Designing a nanobody against an enterococcal DUF1033 protein

A tyrosine, able both to pack against carbon and to form hydrogen bonds, sits on a strand among the acidic and hydrophobic side chains of this site. It belongs to the target, a DUF1033 family protein from an unclassified Enterococcus. Every structure and binding outcome here is computed rather than measured.

Target sequence: MMYQVIEMYGDNEPWWFFEGWKDDIIDSHQFNNLADALLFYNRKLLELKSTHEIHKEHVGYLNAFWDHDDDRWCEECEDFLQQYFGLLLLKDGQVINLISNDNAPGLIANSKKYRCCKINYENNAQ

Starting nanobody: QVQLVESGGGLVQVGGSLRLSCVVSGSISEYSKSGWYRQAPGKRREMVADISGSGRTEYAGSVKGRFTISRDNAKKTSYLQMNNVKPEDTGVYYCRLVQSQIYWGQGTQVTVSS

Here is the predicted structure of the unmutated complex.
């Protein structure tokens, strides 16, 4: 059994798992058992809740944290994208299986890189 | 108690080159994202370049092909090589580090003169 507590930062909340989502990992810790992973996860959860304005949780130990003034310009979107910190707990590289309505958990959910834009894949010079 | 210190700013002629450095004091994660931002008077701070712990880079369209970001994790330093500078590159340049939280340097002025 391999448990990972992963922190992320980028354009997307952690529950989308768009292609290339691992490029947004900013910290990762591995544990041999759930109890140790949960201790670390809960400590990080409290830390992130205390340092960010907004927190949203999805089933399966998936969390997003953000601040209104933390955005970036997206040239493809011609708009500013909200930036998100993420905290996740994975078992053997997968979301711990809890009931989910419309968001199927997994390594890759779809081919989009951005939540809010359809990008022109032929426009790679940007 | 992570601190970022930029250096290398100053006056540069249009078409010239300048190299900015950012030294991190304190602990740095191998997964951290390092980046450079800039702010011109009266404008919002904007991303110039970003580099992940794995070495993947991203650039603003206005600097792509002219600027290069790199990092040396052993020296806890990131670099922004600015080539073929233009007047619109004038501003205060800030390094940024993202790991458990976002850290900013104090900024270094870059002024492009004709």
């Amino acid at each position: 059994m391999m448990y990972q507590v992963i922190e992320m930062y980028g354009d997307n909340e952690p529950w989308w798992f768009f292609e290339g989502w691992k490029d947004d990992i900013i910290d990762s810790h591995q544990f041999n058992n759930l109890a140790d992973a949960l201790l670390f996860y809960n400590r990080k959860l409290l830390e992130l809740k205390s340092t960010h304005e907004i927190h949203k949780e999805h089933v399966g130990y998936l969390n997003a944290f953000w601040d209104h003034d933390d955005d970036r310009w997206c040239e493809e979107c011609e708009d500013f994208l909200q930036q998100y910190f993420g905290l996740l707990l994975l078992k053997d590289g997968q979301v711990i299986n809890l009931i989910s309505n419309d968001n199927a958990p997994g390594l890759i959910a779809n081919s989009k890189k951005y939540r809010c834009c359809k990008i022109n894949y032929e426009n790679n010079a940007q | 108690q992570v601190q970022l210190v930029e250096s290398g700013g100053g006056l540069v002629q249009v078409g010239g080159s300048l190299r900015l450095s950012c030294v991190v004091s304190g602990s740095i994660s191998e997964y951290s994202k390092s980046g450079w931002y800039r702010q011109a008077p009266g404008k919002r701070r904007e991303m110039v370049a970003d580099i992940s712990g794995s070495g993947r880079t991203e650039y603003a369209g206005s600097v792509k092909g002219r600027f290069t970001i790199s990092r040396d994790n052993a020296k806890k330093t990131s670099y922004l090589q600015m080539n073929n500078v233009k007047p619109e590159d004038t501003g205060v340049y800030y390094c940024r580090l993202v790991q458990s939280q976002i850290y900013w340097g104090q900024g270094t002025q870059v002024t492009v003169s004709s």

Numbering runs sequentially along each chain, without an antibody scheme. Each step makes replacements in the nanobody and is compared with the working design, the best so far.

Problem 1. Is the K33Y variant, altered in CDR1, predicted to bind more tightly or more loosely?

Solution. Much more loosely. Lys33 forms a salt bridge with target Asp24 and packs against Ile26, whereas tyrosine yields no reliable complex. The uncharged ring may fit poorly where a flexible chain lies.

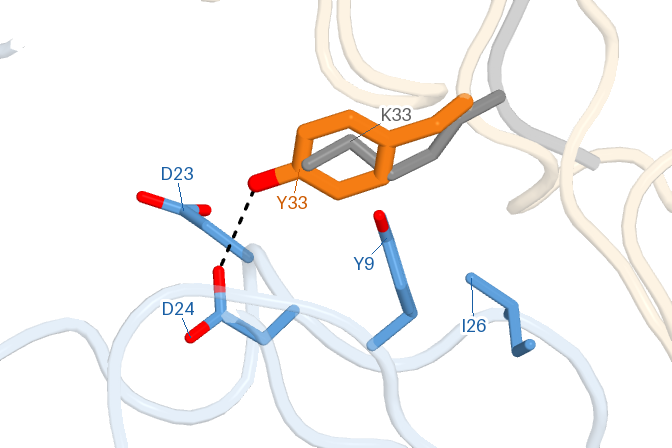
K33Y near target Asp24 and Ile26, with the old side chain gray, the new one orange and target residues blue. In every panel, a dashed line is a polar contact in that particular model; some don't hold up in repeat predictions, and the text doesn't count them.

Problem 2. What is S100V, in CDR3, predicted to do to binding?

Solution. Diminish it. Ser100 grazes target Glu7, Lys44, Glu47, Leu48 and Phe85, while valine packs against Glu47. These largely charged surroundings probably suit a hydroxyl better.

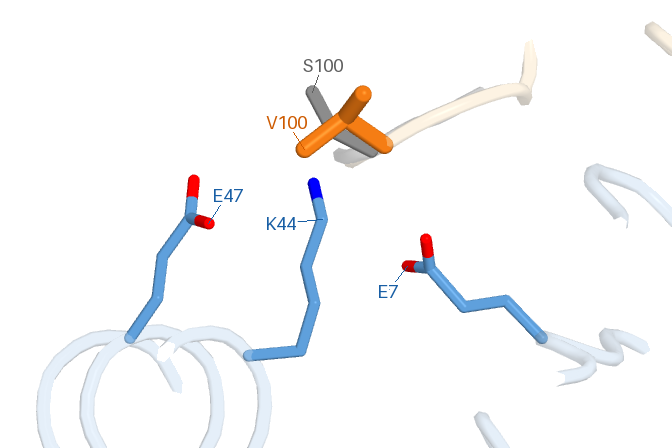
S100V with target Glu7, Lys44 and Glu47.

Problem 3. Does I102V, in CDR3, enhance predicted affinity?

Solution. No, it lowers it. Ile102 rests against target Tyr9 and Phe85, and with valine the pose becomes uncertain. The shorter chain may cover less of the rings while offering no polar contact in exchange.

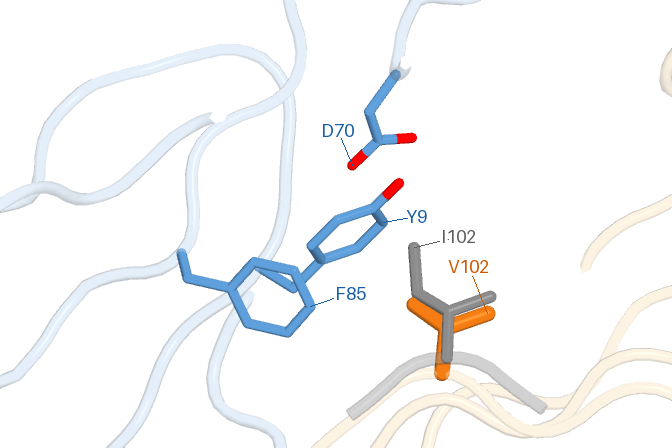
I102V with target Tyr9, Asp70 and Phe85.

Problem 4. Would I regret ordering S52Y, in CDR2, judging by predicted binding?

Solution. Not really; it is about unchanged. Tyrosine packs against target Asp23, which serine only brushes, but binder Lys33 loses its contacts with Asp24 and Ile26. Gain and loss may cancel.

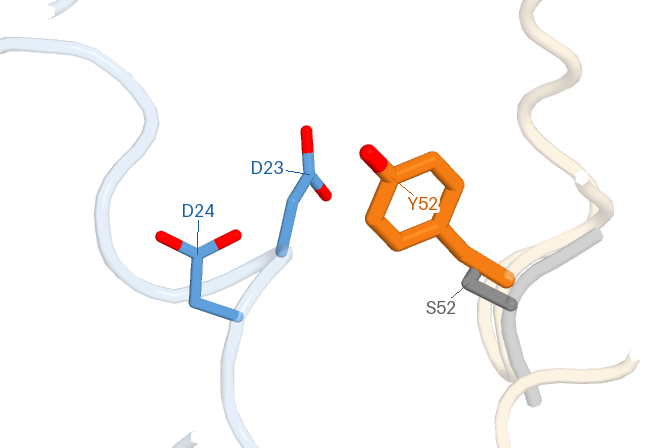
S52Y with target Asp23 and Asp24.

Problem 5. Does I102N help, hurt or leave predicted binding alone?

Solution. It helps greatly, and joins the working design. Asparagine trades packing on target Tyr9 and Phe85 for a hydrogen bond to Asp70. Binder Arg96 gains a salt bridge to Asp70, and Ser100 gains hydrogen bonds to Glu7 and Lys44. This CDR3 network seems to outweigh losing the Lys33 bridge to target Asp24 and the Arg56 packing on Asp23.

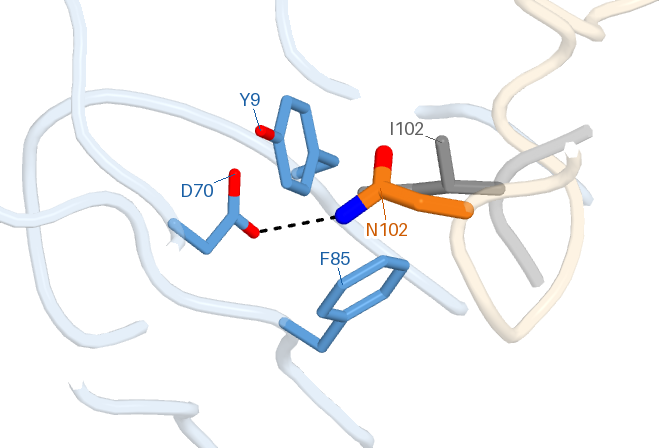
I102N with target Tyr9, Asp70 and Phe85.

Problem 6. What affinity change is expected from S29K, S32D, R56K and S100G together?

Solution. A large decrease. In CDR1, Lys29 exchanges serine's hydrogen bonds to target Asp27 and the Ile26 backbone for an Asp27 salt bridge, but approaches the like charge of Lys44. Asp32 still skims Ile26, and Lys56 in CDR2 retains a bridge to Asp23. Gly100 keeps the backbone bond to target His52 but loses Glu7 and Lys44. Repulsion and lost hydrogen bonds could both contribute.

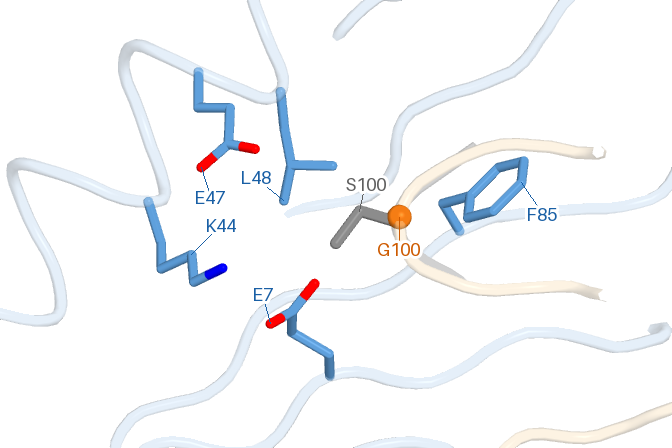
S100G with target Glu7, Lys44 and Glu47.

Problem 7. Is the variant with S100W and Q101T, both in CDR3, modelled as a tighter or a looser binder?

Solution. Far looser. Ser100 bonds to target Glu7, Lys44 and His52, and Gln101 packs on Thr51, but the variant finds no dependable pose. Tryptophan may crowd the serine's polar niche, though threonine could share the blame.

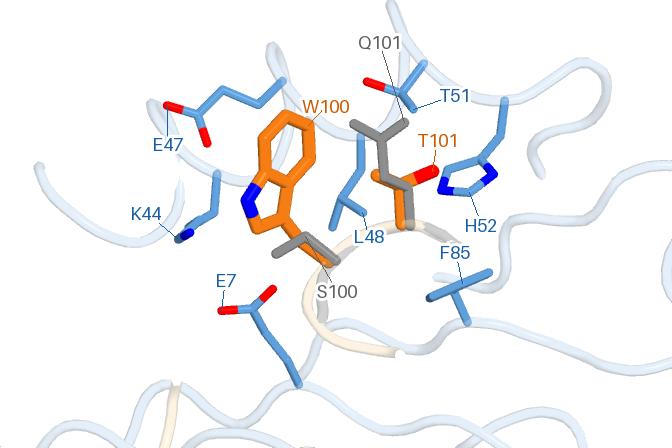
S100W and Q101T with target Glu7, Lys44, Thr51 and His52.

Problem 8. What are Y31M, S32A, V98G and S100R expected to do to binding?

Solution. Weaken it sharply, leaving no credible complex. Tyr31 in CDR1 normally lies along target Ile25 to Ser28, with Ser32 grazing Ile26, while Val98 in CDR3 packs on Tyr9 and Phe85. Removing a ring, the valine side chain and the Ser100 hydroxyl together obscures which matters most.

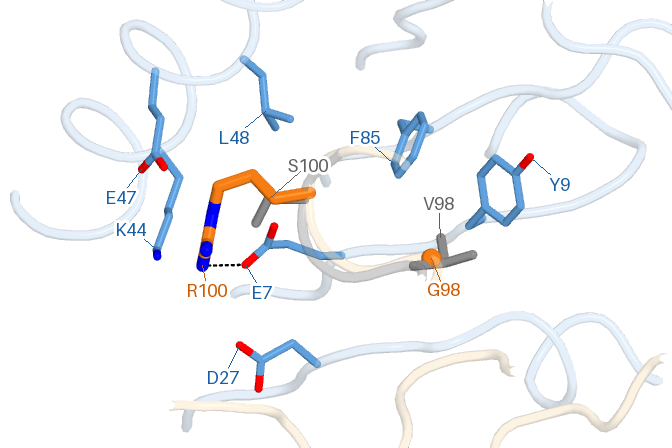
S100R and V98G with target Glu7, Tyr9, Lys44 and Phe85.

Problem 9. Do Y31F and Q101R together enhance computed affinity?

Solution. Yes, and both are carried forward. Phe31 keeps target Ile26 and Asp27 but releases Ile25 and Ser28. Arg101 packs on Thr51 as glutamine does. Positive charge may suit this acidic target, but the contacts do not explain the gain.

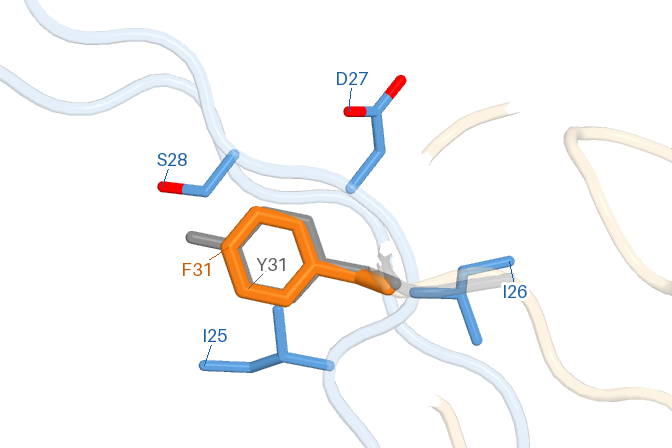
Y31F with target Ile25, Ile26, Asp27 and Ser28.

Problem 10. Going by the predictions, would I regret ordering F31Y, S32V, R56H and V98I together?

Solution. Probably; predicted binding is far worse, with no trustworthy pose. The original residues touch target Ile26 and Asp27 (Phe31), Ile26 lightly (Ser32), Asp23 (Arg56), and Tyr9 and Phe85 (Val98). Added bulk at 32 or 98 might disturb the fit, but neither is isolated.

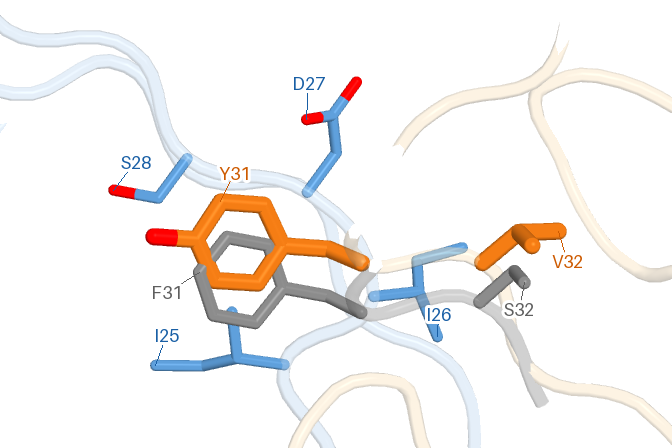
F31Y and S32V with target Ile25, Ile26, Asp27 and Ser28.

Problem 11. How does K33T rate for predicted binding: helpful, harmful or neutral?

Solution. Very harmful. Lys33 now only brushes target Ile26, yet threonine, like tyrosine, leaves the complex unresolved. Lysine's reach or charge may matter in ways that this faint contact does not reveal.

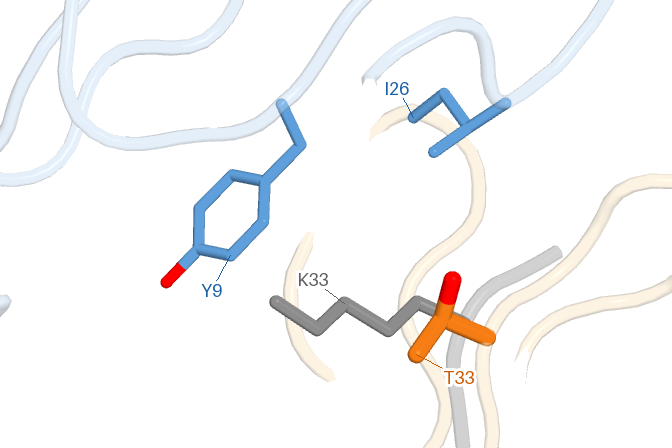
K33T with target Tyr9 and Ile26.

Problem 12. What affinity change is expected from R56K and E58D, in CDR2?

Solution. None to speak of, so neither is kept. Lys56 forms a salt bridge with target Asp23 where arginine packs against it, and neither acid at 58 holds a lasting contact. Both replacements conserve charge, which may explain the tolerance.

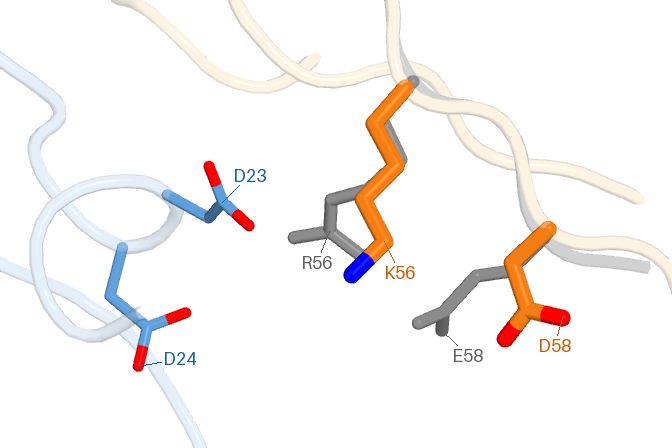
R56K and E58D with target Asp23 and Asp24.

Problem 13. Is the variant with R56V and V98I predicted to be tighter or looser?

Solution. Looser. Val56 loses touch with target Asp23, while Ile98 packs on Tyr9 and Phe85 as valine does. Removing a positive charge near an aspartate is a plausible cause, although isoleucine's extra bulk may also count.

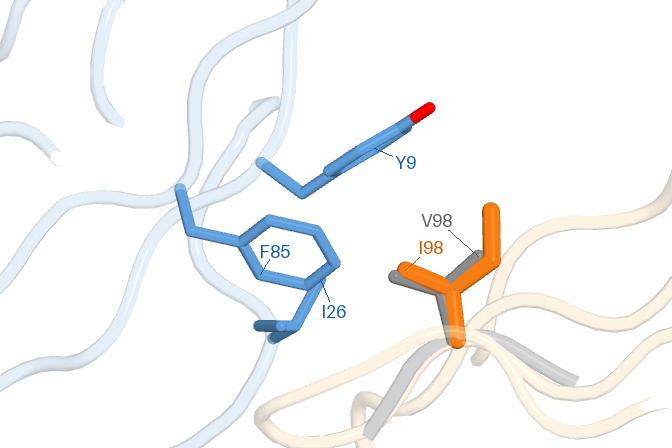
V98I with target Tyr9, Ile26 and Phe85.

Problem 14. What are S34K, R56K, E58D and N102I predicted to do to binding?

Solution. Enhance it, and all four enter the working design. Positions 34, in CDR1, and 58 have no stable target contact before or after, and Lys56 only grazes Asp23. Ile102 gives up the hydrogen bond to target Asp70, lightly touching it, Tyr9 and Phe85. Binder Lys33 gains packing on Tyr9, while Phe31 loses Asp27.

The CDR2 pair is neutral by itself, which points to Lys34, Ile102 or the combination. Binder Arg96 and Ser100 keep their polar bonds, so that network does not require Asn102 in this setting.

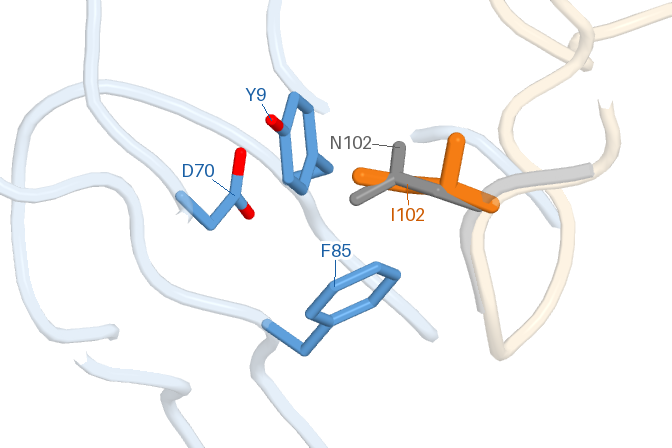
N102I with target Tyr9, Asp70 and Phe85.

Problem 15. Do S54N, in CDR2, and R96E, in CDR3, enhance predicted affinity?

Solution. No, they diminish it. Asn54 turns a glancing contact with target Asp23 into a hydrogen bond, and binder Lys56 gains a salt bridge there. Glu96, however, loses arginine's hydrogen bond to target Tyr9 and its bridge to Asp70. The charge reversal probably costs more than CDR2 recovers.

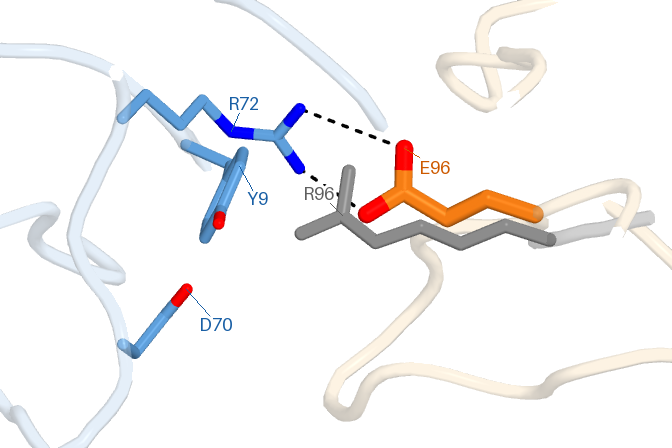
R96E with target Tyr9, Asp70 and Arg72.

Problem 16. Would predicted binding make me regret ordering F31Y alone?

Solution. Not really; it stays about level. Tyrosine adds target Asp27 to the Ile26 contact, while binder Lys33 loses Tyr9. Either ring appears adequate, hinting that Arg101 supplies the gain in step 9, although the background differs.

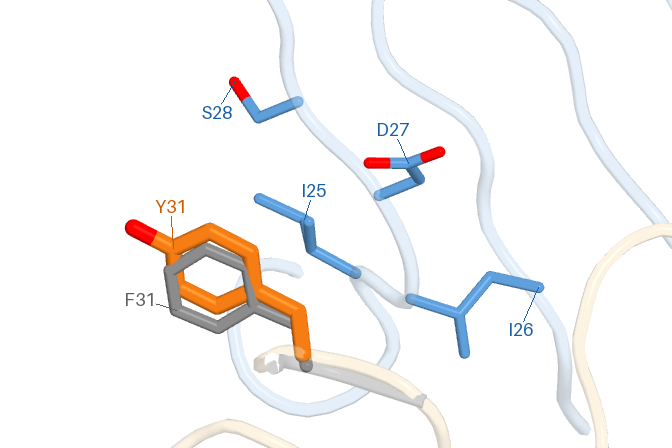
F31Y with target Ile25, Ile26, Asp27 and Ser28.

Problem 17. Is the combination of S54A, V98F, S100Y and R101F expected to help, hurt or be neutral?

Solution. It hurts badly in the prediction, and no convincing pose remains. Ser54 only skims target Asp23, but the other replacements put three rings into the CDR3 stretch that meets Tyr9, Phe85, Glu7, Lys44, His52 and Thr51. Crowding and lost hydrogen bonds are plausible causes.

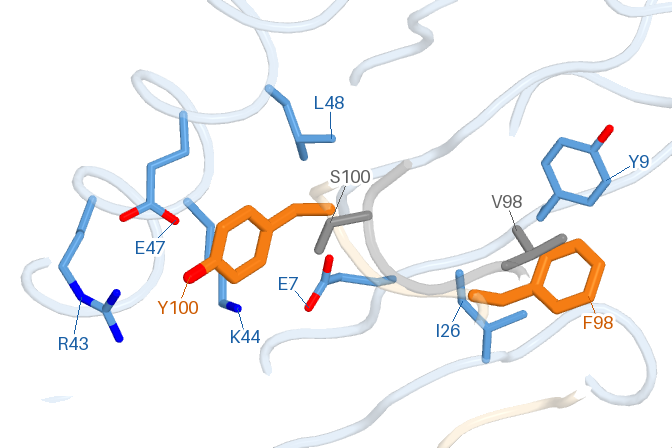
S100Y and V98F with target Glu7, Tyr9 and Lys44.

The best design overall comes from step 14. It carries Y31F, S34K, R56K, E58D and Q101R, with position 102 back at isoleucine. Its interface is modelled with confidence, and it is predicted to bind far better than the start.

Final nanobody: QVQLVESGGGLVQVGGSLRLSCVVSGSISEFSKKGWYRQAPGKRREMVADISGSGKTDYAGSVKGRFTISRDNAKKTSYLQMNNVKPEDTGVYYCRLVQSRIYWGQGTQVTVSS

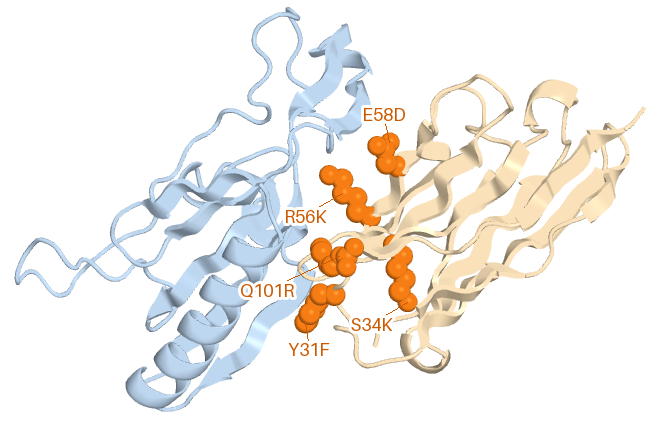
The final complex, with the target pale blue, the binder pale orange and side chains that differ from the start as orange spheres.

For this target, the predictions favor a CDR3 with arginine at 96 for target Tyr9 and Asp70, a compact valine at 98 for Tyr9 and Phe85, and serine at 100 for Glu7, Lys44 and His52. Arginine at 101 lies against target Thr51. Position 102 accepts asparagine or isoleucine, depending on the other replacements.

In CDR1, they favor serine at 29 for target Ile26 and Asp27, an aromatic ring at 31 against Ile26, and lysine at 33 beside Tyr9. Binder Ser32 pairs its backbone with Ile26, framework Arg44 forms a salt bridge with target Asp71, and either basic residue serves at 56.

The predictions argue against replacing binder Lys33 or Ser100 and against valine at 102. Less certainly, since these replacements come in groups, they disfavor an acid at 96, loss of charge at 56 and bulky rings in CDR3.